A phenylalanine on a β-strand, flanked by a histidine and a methionine, marks the site studied here on a DUF4286 family protein from Bergeyella cardium. The binder is a nanobody, numbered sequentially along its chain rather than by an antibody scheme. Every structure and effect described is computed, and none rests on a binding measurement.

Target sequence: MSILSLTFHCPEAVIKNWEKYFNQQLLQSIQGFKSVHQHIFSEIYSEMINEGKNYNLLLFFSTSSDRDDFLNSELLHLKDTIETIFSGEVMTFATLLNAISSSL

Starting nanobody: DVQLVESGGGLVNPGGSLRLSCAASGRTIRNNLMGWFRQAPGKEREFVVAIWSSLRFKDAVSLEGRFTISRDNAKNTVYLQINSLRPEDTAVYYCASFRSSLIFPDDWLGSPDYWGQGTLVTVSS

Folding the sequences together gives this model.
């Protein structure tokens, strides 16, 4: 099972608009992601965050090939959308994960 | 469309300190992720530290708190303060700029769009 972890850092000034965006647009966009058969979207709680909020989106793929295709297509479109809406102020960190164990 | 020029390198004794500067021109770097990398003789270039807004990103090399990144947006300049210098810190230090707000933290070398020419830091042994 191949996983893509997306962490979004939202500075204080954009949090309200980010939460509006994810409720009105991002969650619907996730439903259209081809090869993604499961997702988990979460708010990150961390004492290491001294400004803003972080959110995480886990995307689950059957194969690493499907994930690679996503990285070179839908992810780039998502990046462009976020950059357009937030004027580049929301930073996205992408980490590739391969499941070792899961009860899902 | 951005040019990066590093300065402040030189020869220092072990335990000493240096402040490296990276002056940017052509574009403001205010809204860019900025980073410092280094390449020791015979080694691969490696990530040291980066800054985005109020966030700082560090590699294992910088975890001991000896490397501090800062930014002066009015001067369009990024700084690297290196304290408690060791001979193994001898390297060419590079400033880099990231245009994209999508970053792969496990592949820092693949992300920068612009690089400076580098400044040599030599720590005597």
């Amino acid at each position: 099972m191949s996983i893509l972890s997306l962490t979004f850092h939202c500075p204080e000034a954009v949090i309200k608009n980010w939460e509006k965006y994810f409720n009105q647009q991002l969650l619907q966009s996730i439903q259209g992601f081809k090869s993604v058969h499961q997702h988990i979207f979460s708010e990150i709680y961390s004492e290491m965050i001294n400004e803003g909020k972080n959110y995480n989106l886990l995307l689950f793929f059957s194969t690493s090939s499907d994930r690679d295709d996503f990285l070179n297509s839908e992810l780039l479109h998502l990046k462009d959308t976020i950059e357009t809406i937030f004027s580049g102020e929301v930073m996205t960190f992408a980490t590739l994960l391969n499941a070792i164990s899961s009860s899902l | 469309d951005v040019q990066l020029v590093e300065s402040g390198g030189g020869l220092v004794n072990p335990g000493g300190s240096l402040r490296l500067s990276c002056a940017a021109s052509g574009r403001t770097i205010r809204n860019n992720l900025m980073g410092w990398f280094r390449q020791a003789p015979g080694k691969e270039r490696e990530f040291v530290v980066a800054i985005w807004s109020s966030l700082r990103f560090k590699d294992a090399v910088s975890l001991e708190g000896r490397f501090t990144i800062s930014r002066d947006n009015a001067k369009n300049t990024v700084y690297l303060q290196i304290n408690s210098l060791r001979p193994e810190d001898t390297a060419v230090y590079y400033c880099a700029s990231f245009r994209s707000s999508l970053i792969f933290p496990d592949d820092w070398l693949g992300s920068p769009d612009y690089w400076g020419q580098g400044t040599l830091v030599t720590v005597s042994s």

In the starting complex, the nanobody's CDR3 runs along the target strand carrying that phenylalanine, Phe93, and reaches the helical residues Leu71, Leu75, Lys79 and Glu83. CDR2 lies over the target's His9. All mutations are in the binder, and each design is built on and compared with the template, the best design up to that point.

The first design is W52L/L55G/K58E/P105V. Trp52 packs against the target's His9, Glu89 and Met91, Leu55 against His9 and Pro105 against Phe93, while Lys58 has no stable partner. The predicted grip on the target tightens, and this design becomes the template. Leu52 contacts the target's His9 and Phe93, Gly55 and Glu58 make no lasting contact, and binder Ser54 gains a hydrogen bond to His9. Val105 keeps Phe93 and adds a backbone hydrogen bond with the target's Ala94. Valine has the amide hydrogen that proline lacks, so extended strand pairing is a plausible reason, though no mutation is tested alone.

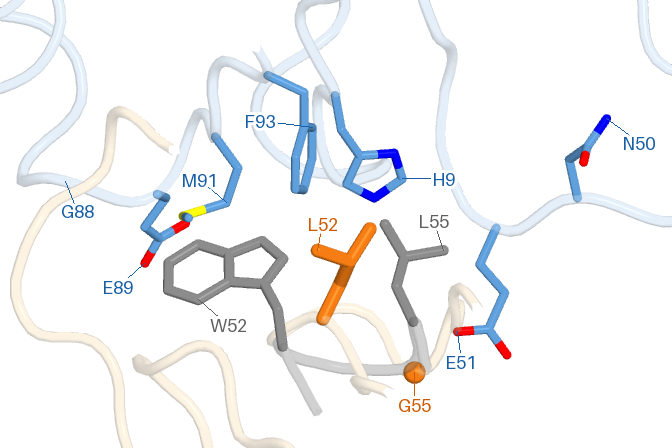
W52L and L55G near target His9, Glu89, Met91 and Phe93, with old side chains in gray, new ones in orange and target residues in blue. Throughout, dashed lines are the polar contacts of just the one model drawn; the text goes by what most predictions agree on, which may be fewer bonds.

S54T/L102P alters Ser54, now bonded to the target's His9, and Leu102, which rests on Leu75, Lys79 and Thr92. The model says the interface weakens greatly, and it yields no reliable pose. Proline may distort the CDR3 strand and cover less of the target's helix, but the threonine could also contribute.

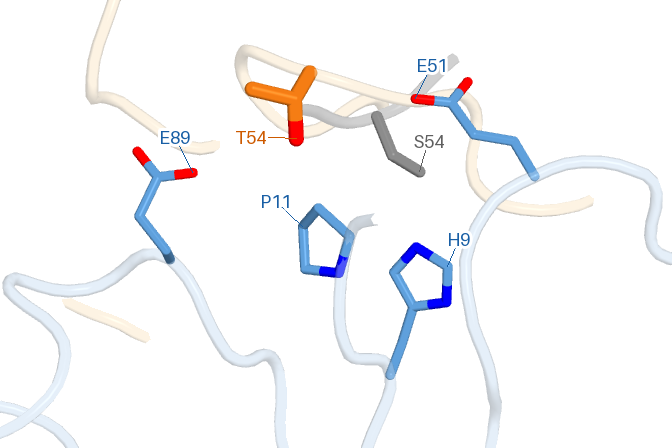
S54T beside target His9, Pro11, Glu51 and Glu89.

I29S/L52F/V105P replaces Ile29, which has no steady contact, Leu52 on the target's His9 and Phe93, and Val105 on Phe93 and Ala94. This binder is predicted to fall far short of the template and cannot be placed with confidence. Restoring proline should forfeit the backbone bond to Ala94. Yet the starting design docks with Pro105 and a large ring at position 52, so the combination may be at fault.

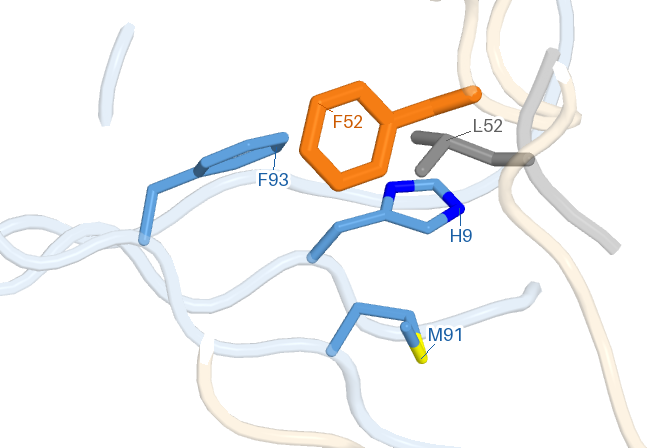
L52F with target His9, Met91 and Phe93.

In S53D/I103F/W108Y, the original Ser53 only grazes the target's Pro11 and Glu89. Ile103 packs on Met91 and Phe93 while pairing with the backbone of Thr92 and Ala94, and Trp108 also leans on Phe93. The computed strength of binding shrinks sharply, leaving no dependable complex. A ring at position 103 may crowd the strand, and the aspartate may be repelled by the target's Glu89.

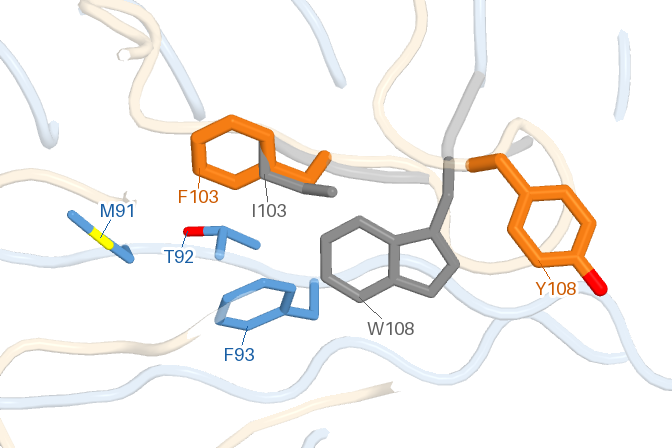
I103F and W108Y around target Met91, Thr92 and Phe93.

I29S/R56F changes the noncontacting Ile29 together with Arg56, which lies against the target's His9. The modelled grip tightens greatly, making this the new template. Ser29 remains out of contact, whereas Phe56 packs on the target's His9, Ile49 and Phe93. Binder Ser54 trades His9 for a hydrogen bond to Glu51, Leu52 leaves Phe93, and the backbones of Gly55 and Phe57 bond to the target's Asn50. The new ring probably fills a largely nonpolar patch better than arginine does and settles CDR2 against the neighbouring loop, although Ser29 may help indirectly.

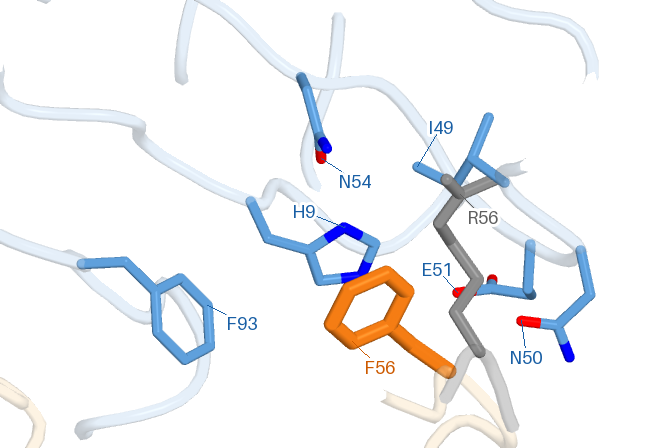
R56F among target His9, Ile49, Asn50, Glu51 and Phe93.

G55Y/F56I/V105I concerns Gly55, bonded to the target's Asn50, Phe56 on His9, Ile49 and Phe93, and Val105 on Phe93 and Ala94. According to the model, the interface becomes much weaker. Ile105 preserves the contacts of valine, but Ile56 finds no stable partner and Tyr55 merely brushes the target's Asn54. The bonds to Asn50 and Glu51 disappear, which suggests that the damage lies in CDR2.

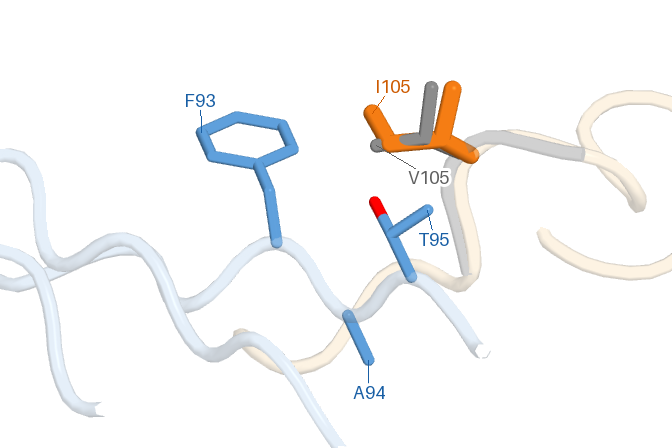
V105I next to target Phe93, Ala94 and Thr95.

R30K/L102I/F104L involves Arg30, which forms a salt bridge with the target's Glu83, Leu102 on Leu75, Lys79 and Thr92, and Phe104 on Leu71, Leu75, Ala94 and Leu96. The binder is expected to underperform the template badly, and its position is unresolved. Charge and hydrophobicity are conserved, so shape may matter: isoleucine branches closer to the backbone than leucine, and leucine spans less surface than phenylalanine.

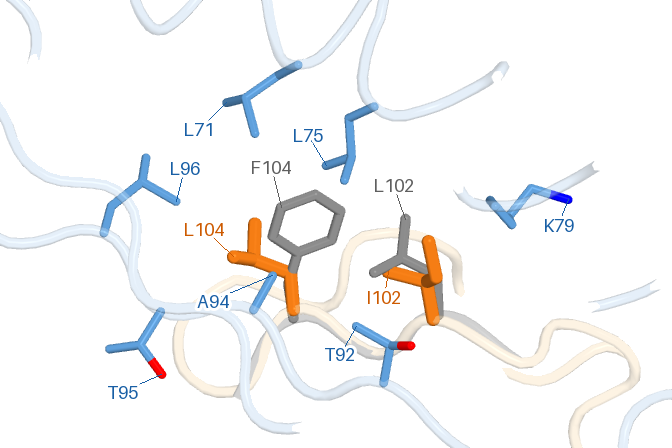
L102I and F104L facing target Leu71, Leu75, Lys79, Ala94 and Leu96.

S101D/I103F/F104W falls entirely within CDR3. Ser101 hydrogen bonds to the target's Glu83 and to the backbone of Thr92, Ile103 covers Met91 and Phe93, and Phe104 lies among Leu71, Leu75 and Leu96. Predicted binding strength drops steeply, with no convincing pose. The aspartate would face the like charge of Glu83, and either enlarged side chain could obstruct strand pairing.

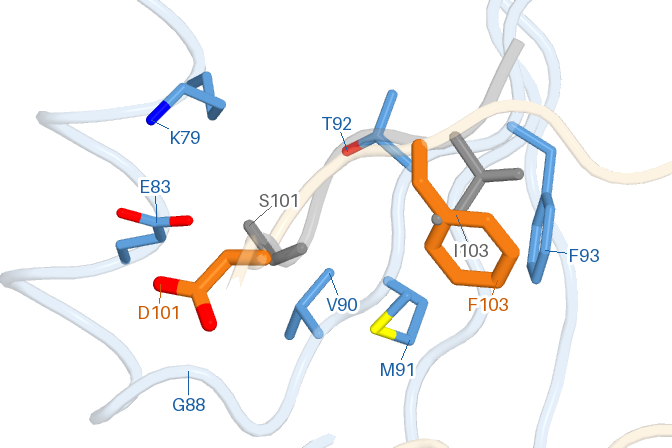
S101D and I103F laid onto the template's pose, near target Glu83, Met91, Thr92 and Phe93.

S100R/S101P replaces Ser100, in light contact with the target's Lys79, Glu83 and Met91, and Ser101, the partner of Glu83 and Thr92. The computed grip loosens drastically, and no trustworthy arrangement emerges. Proline has neither a hydroxyl nor an amide hydrogen to offer Glu83, while arginine may add unwelcome bulk and charge near Lys79.

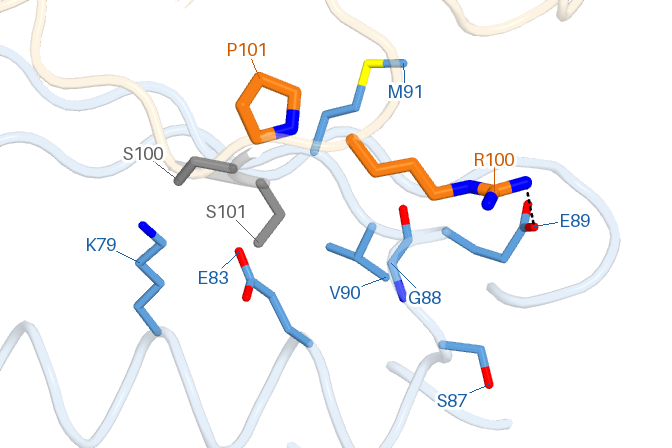
S100R and S101P close to target Lys79, Glu83 and Met91.

S54T/L102P/F104R/V105R alters Ser54, which touches the target's Pro11 and bonds to Glu51, along with Leu102 and Phe104 on the leucine-rich surface and Val105 on Phe93 and Ala94. The model indicates a far weaker interface and cannot settle on a pose. S54T/L102P has already fared poorly, so little can be assigned to the arginines, although charge seems ill suited to the leucines around position 104.

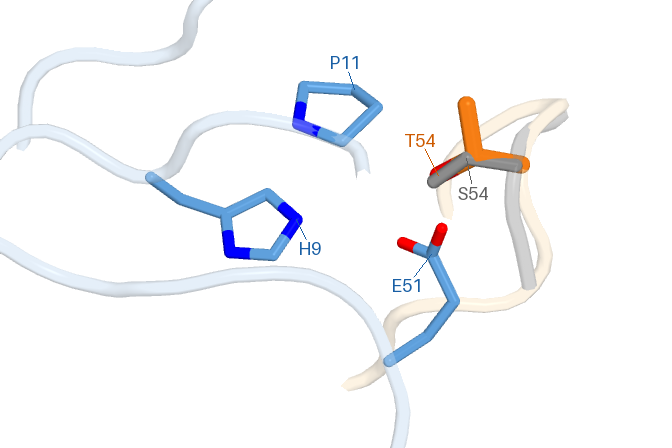
S54T superimposed on the template's pose, with target His9, Pro11 and Glu51.

In L33I/S100W/S101L/L102S, the outgoing Leu33 packs on the target's Met91, Ser100 skims the same region, Ser101 bonds to Glu83 and Thr92, and Leu102 covers Leu75 and Lys79. This binder trails the template by a wide predicted margin and has no well-defined placement. The mutations invert the local chemistry, putting a hydrocarbon beside the target's carboxylate and a hydroxyl beside its leucine, which probably suits neither.

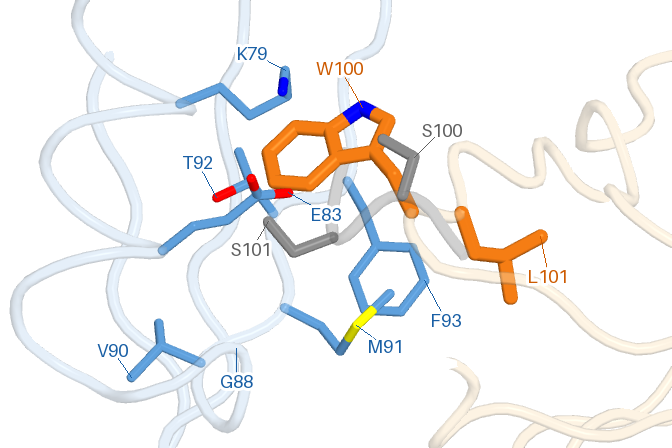
S100W and S101L overlaid on the template's pose, near target Lys79, Glu83 and Met91.

F56L/F57W/L102V changes Phe56 on the target's His9, Ile49 and Phe93, Phe57 on Asn50, and Leu102 on Leu75, Lys79 and Thr92. The expected strength of binding falls heavily, and the docking is uncertain. Positions 56 and 102 both stay hydrophobic but become smaller, so they may no longer reach their partners. The effect of the tryptophan cannot be separated.

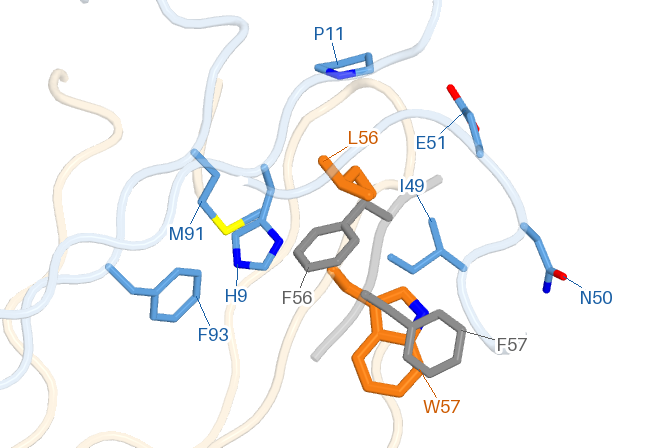
F56L and F57W with target His9, Ile49, Asn50 and Phe93.

L33D/F57Y/L102I/I103L affects Leu33 on the target's Met91, Phe57 on Asn50, Leu102 on Leu75 and Lys79, and Ile103 on Met91 and Phe93. The predicted grip loosens severely, again without a credible pose. Aspartate against methionine is the most evident mismatch, though exchanging the leucine and isoleucine isomers may also spoil the fit along the strand.

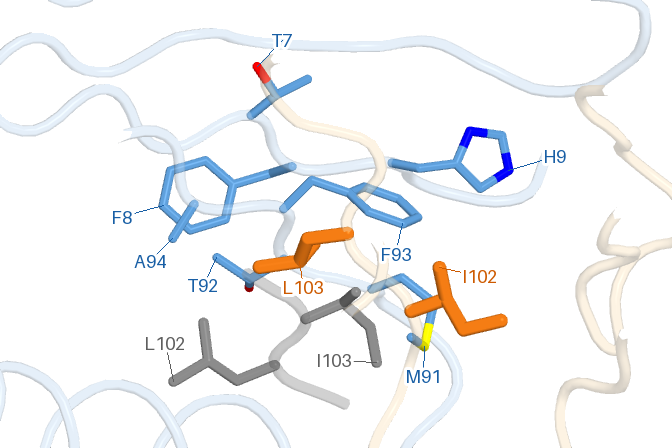
L102I and I103L laid onto the template's pose, beside target Met91, Thr92, Phe93 and Ala94.

N31R/G55L/L102G/V105T replaces Asn31, which has no lasting contact, Gly55 at the target's Asn50, Leu102 on Leu75 and Lys79, and Val105 on Phe93 and Ala94. In the model the interface weakens markedly and no clear complex forms. Glycine at position 102 removes the packing side chain and makes the strand more flexible, a likely cost among several possible ones.

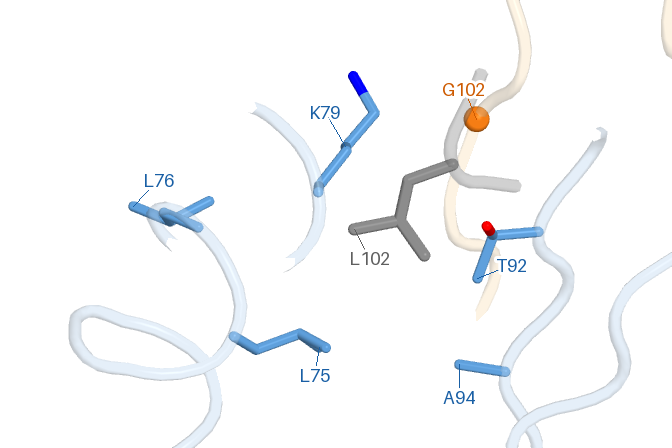
L102G opposite target Leu75, Leu76, Lys79 and Thr92.

F56G/I103T/F104L/V105G changes Phe56, Ile103 and Val105, which all touch the target's Phe93, and Phe104, which lies on Leu71, Leu75 and Leu96. The binder is computed to perform far below the template, with no secure pose. Every replacement is smaller, and the combined loss of buried nonpolar surface is the probable cause.

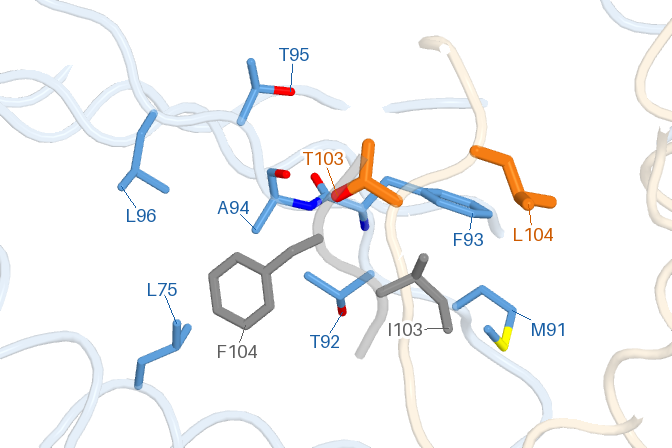
I103T and F104L superimposed on the template's pose, with target Leu75, Met91, Phe93 and Leu96.

I103V/W108F modifies Ile103, which packs on the target's Met91 and Phe93, and Trp108, another neighbour of Phe93. The predicted strength of binding shrinks. Val103 retains Met91 and the backbone pairing, but neither new side chain keeps hold of Phe93, and binder Ser101 loses its backbone bond to Glu83. New bonds from binder Arg30 and Asn31 to Glu89, and from Ser54 to His9, apparently fail to compensate for uncovering the ring.

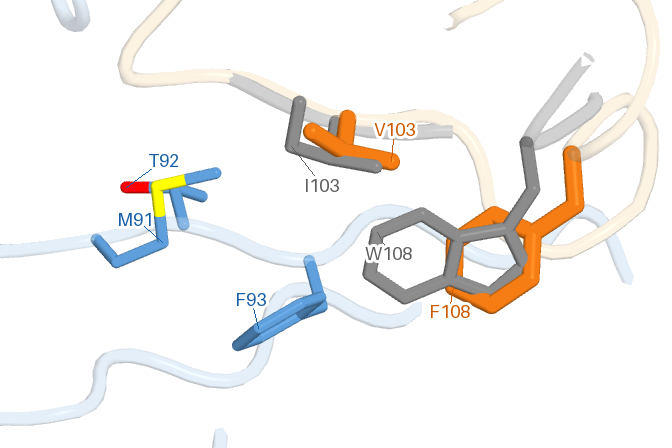
I103V and W108F around target Met91, Thr92 and Phe93.

F57T/L109E/P112A replaces Phe57, which packs on the target's Asn50 and bonds to it through the backbone, and Leu109 and Pro112, neither in steady contact. The modelled grip tightens, and the design becomes the template. Thr57 keeps the backbone bond and adds a side-chain hydrogen bond to Asn50, whose amide plausibly suits a hydroxyl better than a phenyl ring. Glu109 and Ala112 stay off the target, though an indirect contribution remains possible.

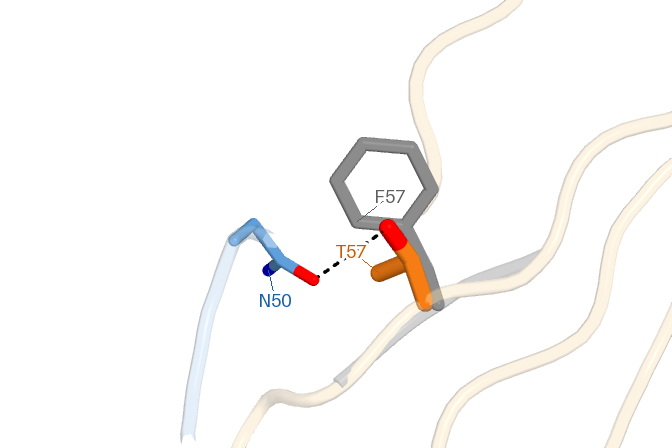
F57T beside target Asn50.

G55F/F56I/F104N alters Gly55 at the target's Asn50, Phe56 on His9, Ile49 and Phe93, and Phe104 on Leu71, Ala94 and Leu96. The model predicts a much weaker interface. Phe55 reaches the target's His9, but Ile56 again has no stable contact, and the backbone bonds to Asn50 and the bond to Glu51 are lost. Asn104 scarcely meets Ala94. Both hydrophobic anchors appear to be gone, and a ring at position 55 does not seem to replace them.

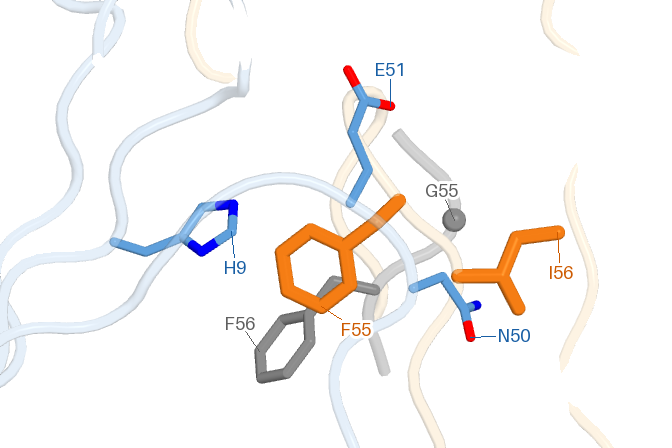
G55F and F56I near target His9, Asn50 and Glu51, with the old binder laid onto the new pose.

S101P/V105K changes Ser101, which bonds to the target's Glu83 and Thr92 and touches Met91, and Val105 on Phe93 and Ala94. This binder is predicted to underperform the template. Both new residues preserve the backbone pairing, and Lys105 still packs on Phe93. Pro101, however, touches Glu83 without hydrogen bonding to it, while binder Ser54 and Gly55 release Glu51 and Asn50. These lost polar contacts probably explain the decline. Since a pose survives here, proline alone is unlikely to explain the larger loss with S100R/S101P.

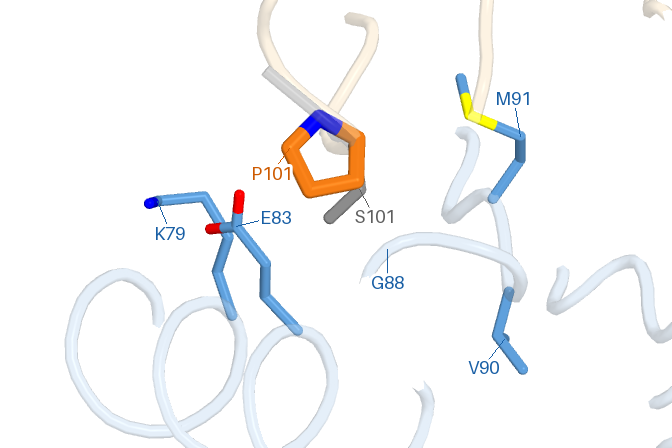
S101P with target Lys79, Glu83, Val90 and Met91.

The best design overall is the template formed by F57T/L109E/P112A, which also carries W52L/L55G/K58E/P105V and I29S/R56F. Its interface is modelled with confidence, and it is predicted to bind far better than the starting nanobody.

Final nanobody: DVQLVESGGGLVNPGGSLRLSCAASGRTSRNNLMGWFRQAPGKEREFVVAILSSGFTEDAVSLEGRFTISRDNAKNTVYLQINSLRPEDTAVYYCASFRSSLIFVDDWEGSADYWGQGTLVTVSS

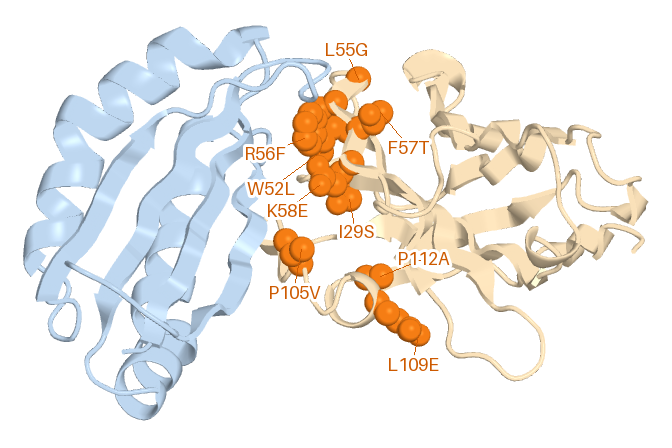
The whole final complex, with the target in pale blue, the binder in pale orange and side chains that differ from the start as orange spheres.

The predictions favor a binder whose CDR3 pairs with the target backbone at Thr92 and Ala94, through positions 101, 103 and 105, the last preferably not proline. On one side of this strand, Leu102 and Phe104 cover the target's Leu75, Lys79, Leu71 and Leu96. On the other, Ile103, Val105 and Trp108 surround the target's Phe93, while Leu33 and Leu52 rest on Met91. Position 101 appears to need a small hydrogen-bond donor such as serine for the target's Glu83. In CDR2, the favored arrangement is an aromatic Phe56 against His9, Ile49 and Phe93, flanked by Ser54, Gly55 and Thr57 bonding to the target's Glu51 and Asn50.

The same predictions argue against shrinking the hydrophobic anchors, reshaping positions 102 to 104, adding bulk at position 55, or placing acidic residues beside the target's glutamates or Met91. Because the mutations come in groups, these preferences are better supported as a pattern than at any single position.